The target is the bacterial ribonuclease VapC.

Target sequence: MSPVLLDTGPLVALVVGTDARHGWAIDQLKSMAPPLITCEAVIAEACFLLKREKLDPTEVIRLARAGLFEVRFDFGREAAVLQELMTRYRDQPMSFADACLVRLAELHPQSSVWTLDRDFKIYRRNRRSSIPLISPFD

Starting binder: MTPMEKIFYYIDKSDYSERNKNQLKLYAILIEDAYKREKRGEKLTPEGKEFAKFYRENRDGFLEALVKYLKERGRLPGRRRR

Predicted complex (target, then binder):
């Protein structure tokens, strides 16, 4: 099974039963092999979004403990690459979490990024290569 | 049909609300995954060990057992919803 890199959108969709993509996210997860791989930036974004919706952000943590995802990203080790990525994409709406996921895609060359964000079609791994995506838009 | 496809089929045929159906599906996936990891000899969290045990012990009547399990843990409402 190819590694799946988990973005904020699908994580929130799994947690929030009223999310428009909730059913789709569950159906996609059926064909994946947990744990999904992610970074703390994605977890922080998901927790923020849940709190904004007046939901319990600890539900994100519960899913990690249940085996859904793991963090496999070391900010200190990757900081120089992250700075370069965010500089390269300064004219795009690249978040810090997006930069981390692009770097994870470089670190896991056989992975796909699971995302709801069309901007991942713009980002490249290793400067030139498209990033394989799992998404509702293709 | 795979075991998970069968479980989804029975969940979809049930009278549970869409939210409860999706909660059941989510945990069914994670519980089966824990069992698969155990079979591969992977180290499990305490919750993963509990899930793998649940899967082994509840192969027959899985959906009924899962509903009871999640209700006891506050993961499903105590009544059906639409």
């Amino acid at each position: 099974m190819s590694p799946v890199l988990l973005d904020t959108g699908p994580l929130v969709a799994l947690v929030v039963g009223t999310d428009a993509r909730h059913g789709w996210a569950i159906d996609q997860l059926k064909s994946m092999a947990p744990p999904l791989i992610t970074c703390e930036a994605v977890i922080a974004e998901a927790c923020f979004l849940l709190k904004r919706e007046k939901l319990d952000p600890t539900e994100v943590i519960r899913l990690a403990r249940a085996g859904l995802f793991e963090v496999r990203f070391d900010f200190g080790r990757e900081a120089a690459v992250l700075q370069e990525l965010m500089t390269r994409y300064r004219d795009q709406p690249m978040s810090f979490a997006d930069a981390c996921l692009v770097r994870l895609a470089e670190l896991h060359p056989q992975s796909s990024v699971w995302t709801l964000d069309r901007d991942f079609k713009i980002y490249r791994r290793n400067r030139r290569s498209s990033i394989p995506l799992i998404s509702p838009f293709d | 049909m795979t075991p998970m496809e069968k479980i989804f089929y029975y969940i979809d045929k049930s009278d549970y609300s869409e939210r409860n159906k999706n909660q059941l599906k989510l945990y069914a996936i994670l519980i089966e995954d824990a069992y698969k990891r155990e079979k591969r000899g992977e180290k499990l969290t305490p919750e993963g060990k509990e899930f793998a045990k649940f899967y082994r012990e509840n192969r027959d009547g899985f959906l009924e057992a899962l509903v009871k399990y999640l209700k006891e843990r506050g993961r499903l409402p105590g009544r059906r919803r639409r």

Every structure and change in binding described here was computed, not measured.

The first mutant swapped the binder's Asn22 to Ser, Leu26 to Met and Asp33 to Leu. The original residues rested against the target's His22, Ile26 and Pro34, respectively. On this prediction, the swaps would make binding much weaker. No reliable bound arrangement emerged, and the blame could not be pinned on any one swap.

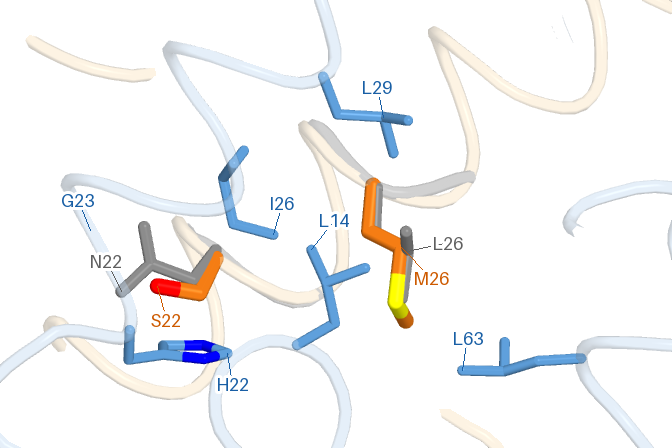
Leu26 to Met and Asn22 to Ser, overlaid on the earlier pose near target His22 and Ile26, with old side chains gray, new ones orange and target residues blue. Dashes in these pictures mark polar contacts in a single prediction; the text follows the consensus of the predictions, so the two can differ.

Next came Phe8 to Ile, in the binder's first helix, where the ring lay against the target's Ile26 and Lys30. The starting design, still the current lead, was predicted to remain the better binder. Ile8 kept the contact with Lys30 but lost Ile26, probably because the shorter, branched side chain could not span both.

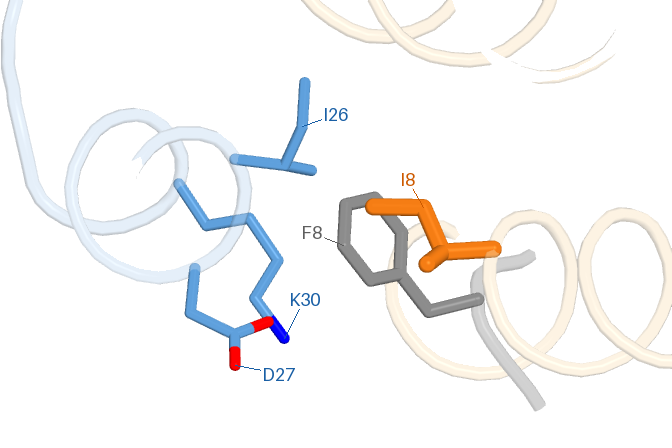
Phe8 to Ile, beside target Ile26, Asp27 and Lys30.

Leu30 to Phe changed a residue in the binder's second helix that sat against the target's Leu68. Honestly, this mutant looked like a big step backward in predicted binding. It had no convincing docked position. Both side chains are hydrophobic, so the trouble may have been fitting a larger, rigid ring into a space that suited leucine.

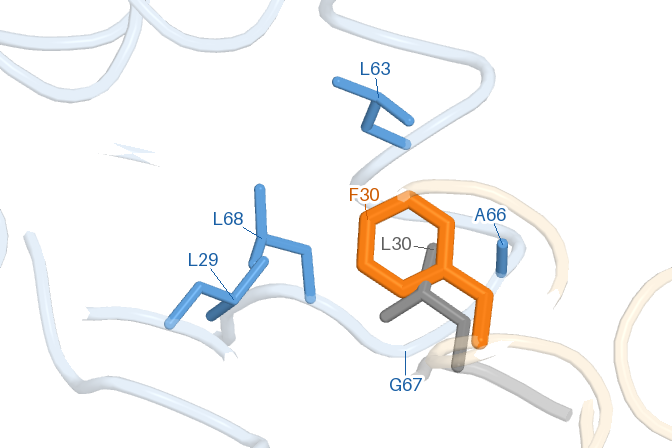
Leu30 to Phe, near target Leu63, Ala66 and Leu68.

One residue earlier, Ile29 to Gln replaced a side chain that touched the target's Leu29 and Lys30. The swap was expected to weaken binding sharply, and the binder's placement became uncertain. A polar amide was plausibly a poor partner for a leucine and the carbon stem of a lysine.

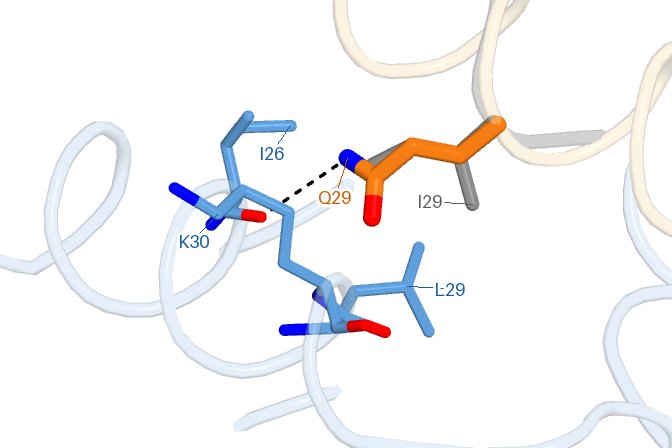
Ile29 to Gln, facing target Ile26, Leu29 and Lys30.

Tyr27 to Phe removed a hydroxyl from a binder residue that only grazed the target's Arg62 and Leu63. With this swap, the current lead was predicted to stay ahead. Phe27 made no lasting contact and the binder shifted, losing Thr45's hydrogen bond to the backbone of target Arg65 and Arg75's contact with target Arg62. The hydroxyl may have helped position the binder, though its faint contacts did little to explain how.

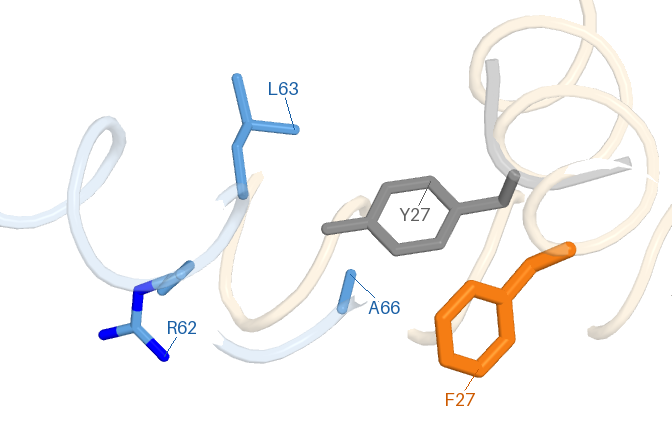
Tyr27 to Phe, near target Arg62, Leu63 and Ala66.

Another mutant combined Asn22 to Asp, Ile29 to Met and Asp33 to Leu. The old residues met the target's His22, its Leu29 and Lys30, and its Pro34, in that order. The modelled binding looked far worse. Asp22 still touched His22, while Met29 added target Ile26 and Leu33 added target Gly67. The binder's Arg37 traded its hydrogen bond to the Gly67 backbone for a salt bridge with target Glu70, and its Phe51 came off target Ala66. The longer side chains may have propped the helix out of place, but no swap was isolated.

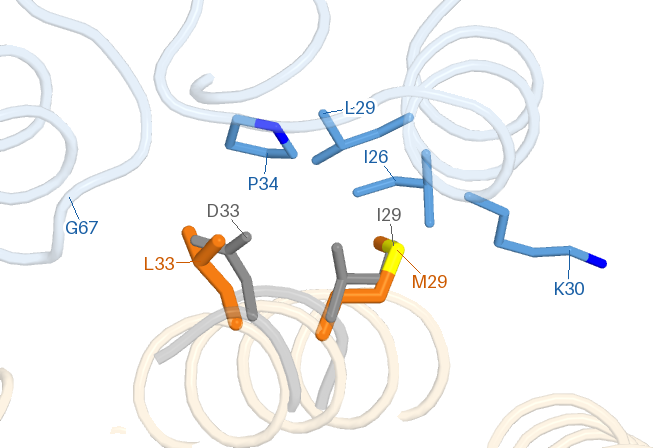
Ile29 to Met and Asp33 to Leu, beside target Ile26, Leu29, Lys30, Pro34 and Gly67.

Gly48 to Gln put a side chain on a spot in the binder's third helix that had no stable contact with the target. On this prediction, the swap would make binding stronger. Gln48 settled against the target's Ala66, probably filling space that glycine had left empty. Glutamine also favors a helix more than glycine does, which may have helped. This mutant became the current lead.

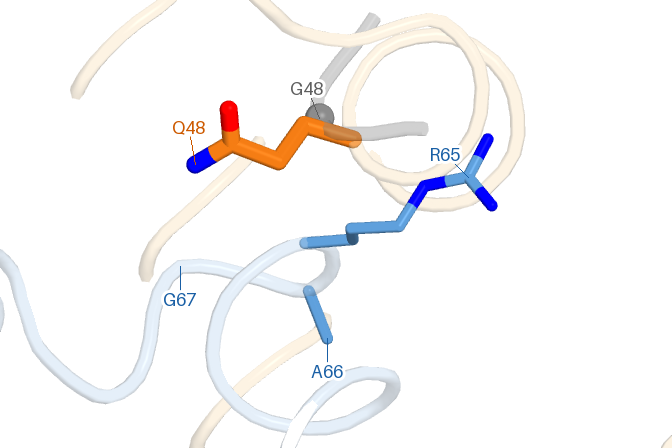
Gly48 to Gln, beside target Arg65, Ala66 and Gly67.

Onto that design went Asn22 to Gln, Ile29 to Gln and Arg37 to Val. Asn22 had touched the target's His22 and Ile26, and Ile29 its Leu29 and Lys30. Arg37 had leaned on target Pro35 and hydrogen-bonded to the Gly67 backbone. The current lead was predicted to be the better binder by a wide margin. The mutant found no dependable pose. Gln29 had already fared badly alone, making it a suspect, and a valine side chain could not supply arginine's hydrogen bond.

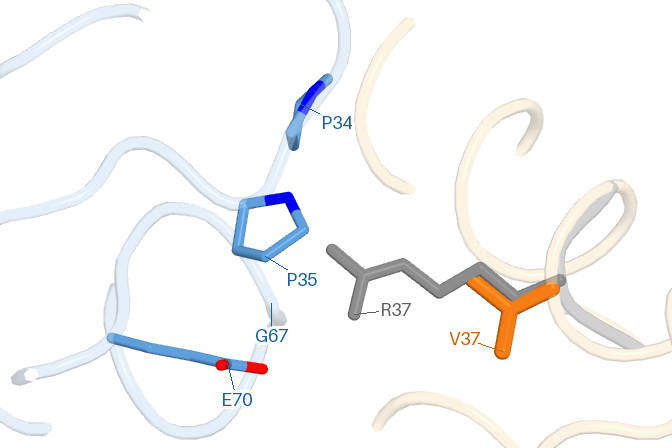
Arg37 to Val, overlaid on the earlier pose near target Pro34, Pro35, Gly67 and Glu70.

The next swaps were Leu26 to Val, Glu47 to Tyr and Arg75 to Trp. The binder's Leu26 sat on the target's Ile26, and Glu47 formed a salt bridge with target Arg65. Arg75 paired with target Glu59 while lying against the similarly charged Arg62. This mutant looked like a step backward in the prediction. It docked differently, with Val26 on the target's Leu29 and Leu68, Trp75 on its Lys30, and Tyr47 touching its Gly23 and Ile26 and hydrogen-bonding to its Asp27. Losing both salt bridges may have freed the binder to move.

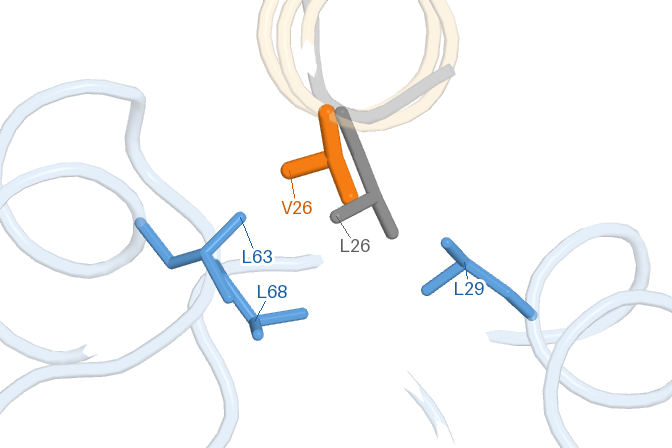
Leu26 to Val, with the old binder overlaid on the new pose near target Leu29, Leu63 and Leu68.

Phe8 to Ser, Leu26 to Trp and Gln48 to Asp then altered all three binder helices at once. The old residues touched the target's Lys30, Ile26 and Ala66, respectively. Together, the swaps were expected to make binding far weaker, and no trustworthy complex resulted. Serine removed a ring, tryptophan added bulk, and aspartate put a charge by a nonpolar alanine. Any of these could have contributed.

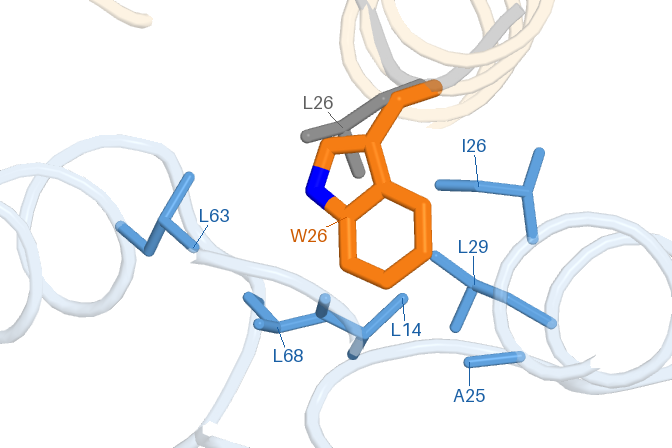
Leu26 to Trp, overlaid on the earlier pose near target Ile26, Leu29, Leu63 and Leu68.

Ile29 to Asn returned to the binder position facing the target's Leu29 and Lys30. The current lead was predicted to outperform this mutant easily. As with glutamine, the binder had no well-defined placement, again suggesting that an amide did not suit this greasy patch.

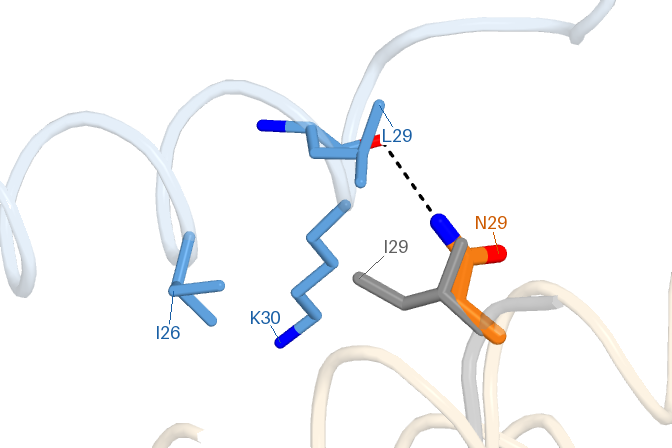
Ile29 to Asn, facing target Ile26, Leu29 and Lys30.

Pro77 to Lys changed a loop residue near the binder's tail that had no consistent contact with the target. Honestly, the mutant looked like a wash for predicted binding. Lys77 made no lasting contact either, which probably explained the indifference, although the binder's Gln48 did pick up target Gly67. The swap was not kept.

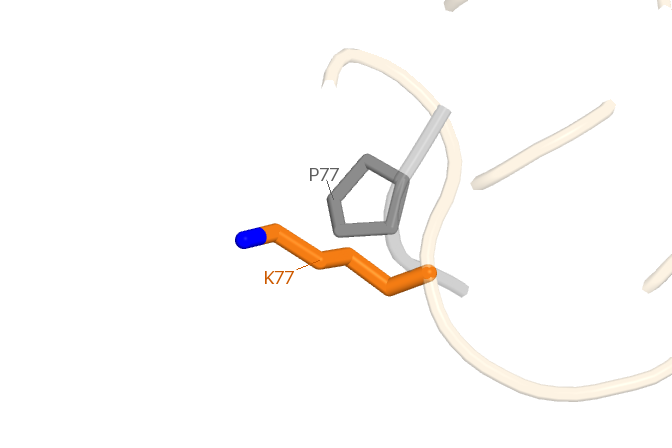
Pro77 to Lys, with no target residue close enough to draw.

Phe8 to Trp, Arg19 to Glu and Gln48 to Pro were tried together. Phe8 had rested on the target's Lys30, Arg19 had just brushed its Gly17 and Thr18, and Gln48 had covered its Ala66. On this prediction, binding would be much weaker. Trp8 reached both Ile26 and Lys30 of the target, but Glu19 held on to nothing and Pro48 merely skimmed target residues 65 to 67. The binder shifted, losing the backbone hydrogen bonds made by Arg37 and Thr45 and the salt bridge made by Glu47. Proline distorting the third helix was a plausible cause, though it was not tested alone.

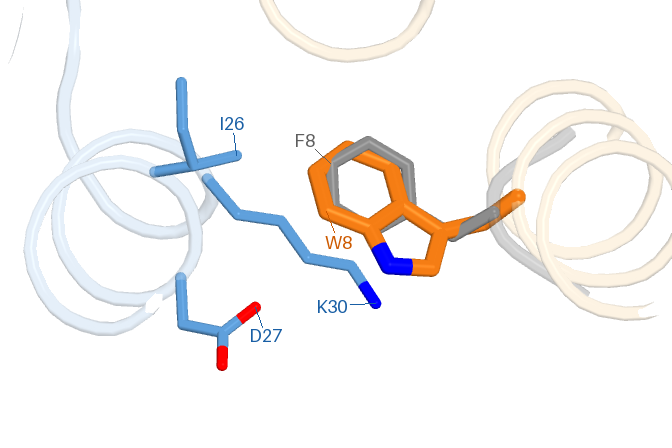
Phe8 to Trp, beside target Ile26, Asp27 and Lys30.

Ile29 to Thr put a smaller branched residue where the binder touched the target's Leu29 and Lys30. The current lead was expected to remain much the better binder. Thr29 kept Leu29 but lost Lys30, so in these surroundings it seemed to give up hydrophobic contact and gain nothing in return.

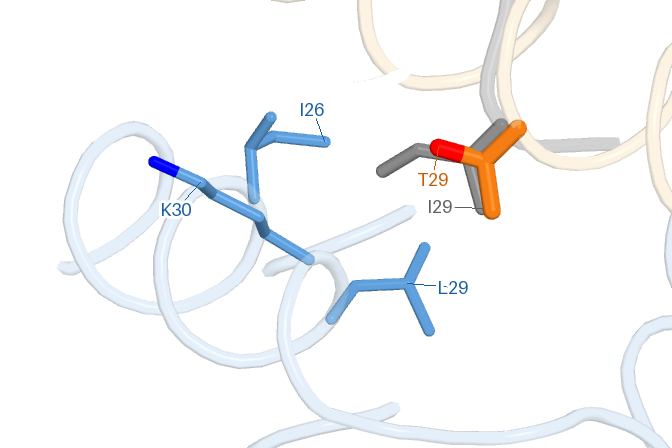
Ile29 to Thr, facing target Ile26, Leu29 and Lys30.

Another mutant carried Phe8 to Trp, Leu30 to Ala and Arg37 to Leu. Phe8 had touched the target's Lys30, Leu30 its Leu68, and Arg37 its Pro35 and the Gly67 backbone. The computed binding looked like a long step backward. The binder took a different position, with Trp8 on target Arg65 and Ala66, Leu37 on target Gly17, and Ala30 without a firm partner. Removing a hydrophobic contact and a hydrogen bond together may have unmoored the second helix.

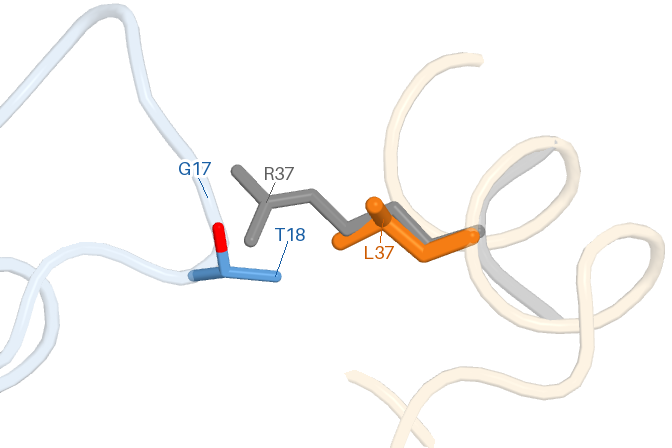
Arg37 to Leu, with the old binder overlaid on the new pose near target Gly17 and Thr18.

Ile29 to Thr, Asp33 to Gly and Pro77 to Lys were then combined. Ile29 had touched the target's Leu29 and Lys30, Asp33 had touched its Pro34, and Pro77 had no regular partner. On this prediction, the swaps would make binding stronger. Thr29 now met both Leu29 and Pro34 of the target, while Gly33 and Lys77 made no sustained contacts. Target Asp27 gained a contact with the binder's Phe8 and a salt bridge with Lys25, though it also neared the similarly charged Asp12. The binder's Arg37 lost its backbone hydrogen bond, and Glu47 let go of target Arg65.

Since Thr29 alone had been very costly and Lys77 alone neutral, removing the Asp33 side chain may have let the helix settle so that threonine fitted. Gly33 was never tested alone, however, so the credit belonged to the combination, which became the current lead.

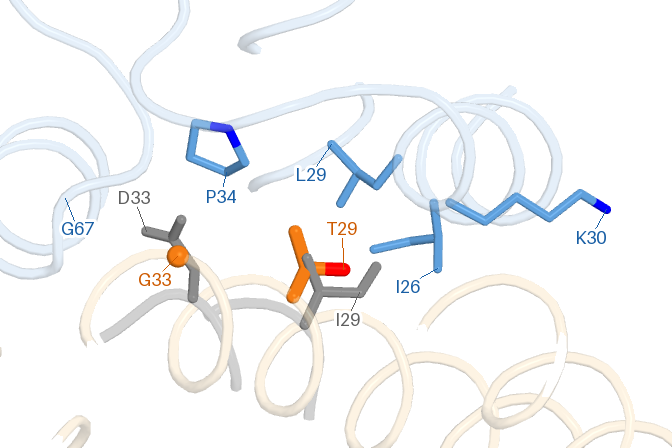
Ile29 to Thr and Asp33 to Gly, beside target Ile26, Leu29, Lys30, Pro34 and Gly67.

That mutant was the best overall, carrying Gly48 to Gln, Ile29 to Thr, Asp33 to Gly and Pro77 to Lys. Its interface was modelled with confidence, and it was predicted to bind far better than the starting design.

Final binder: MTPMEKIFYYIDKSDYSERNKNQLKLYATLIEGAYKREKRGEKLTPEQKEFAKFYRENRDGFLEALVKYLKERGRLKGRRRR

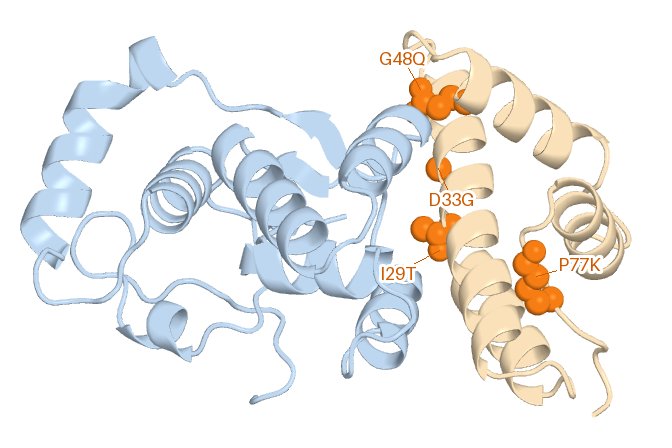
The final complex, with the target pale blue, the binder pale orange and side chains that differ from the start as orange spheres.

For this target, the predictions favored hydrophobic packing on two neighboring patches. On the target helix bearing Ile26, Leu29 and Lys30, the binder did best with Phe8 and Leu26, flanked by Asn22 at target His22 and Lys25 paired with target Asp27. Binder position 29 favored isoleucine while Asp33 was present, and threonine only in the company of Gly33 and Lys77. On the patch around target Ala66 and Leu68, the favored binder residues were Leu30, Phe51 and glutamine rather than glycine at 48. Polar links completed the final interface, from the binder's Tyr27, Arg37 and Thr45 to the target's Arg62, Glu70 and Arg65 backbone, respectively.

The predictions argued against amides at binder position 29, a ring at 30, isoleucine at 8 and removing the Tyr27 hydroxyl. Leucine at 33, proline or aspartate at 48 and replacements for Leu26 or Arg37 also call for caution, although they appeared only alongside other swaps.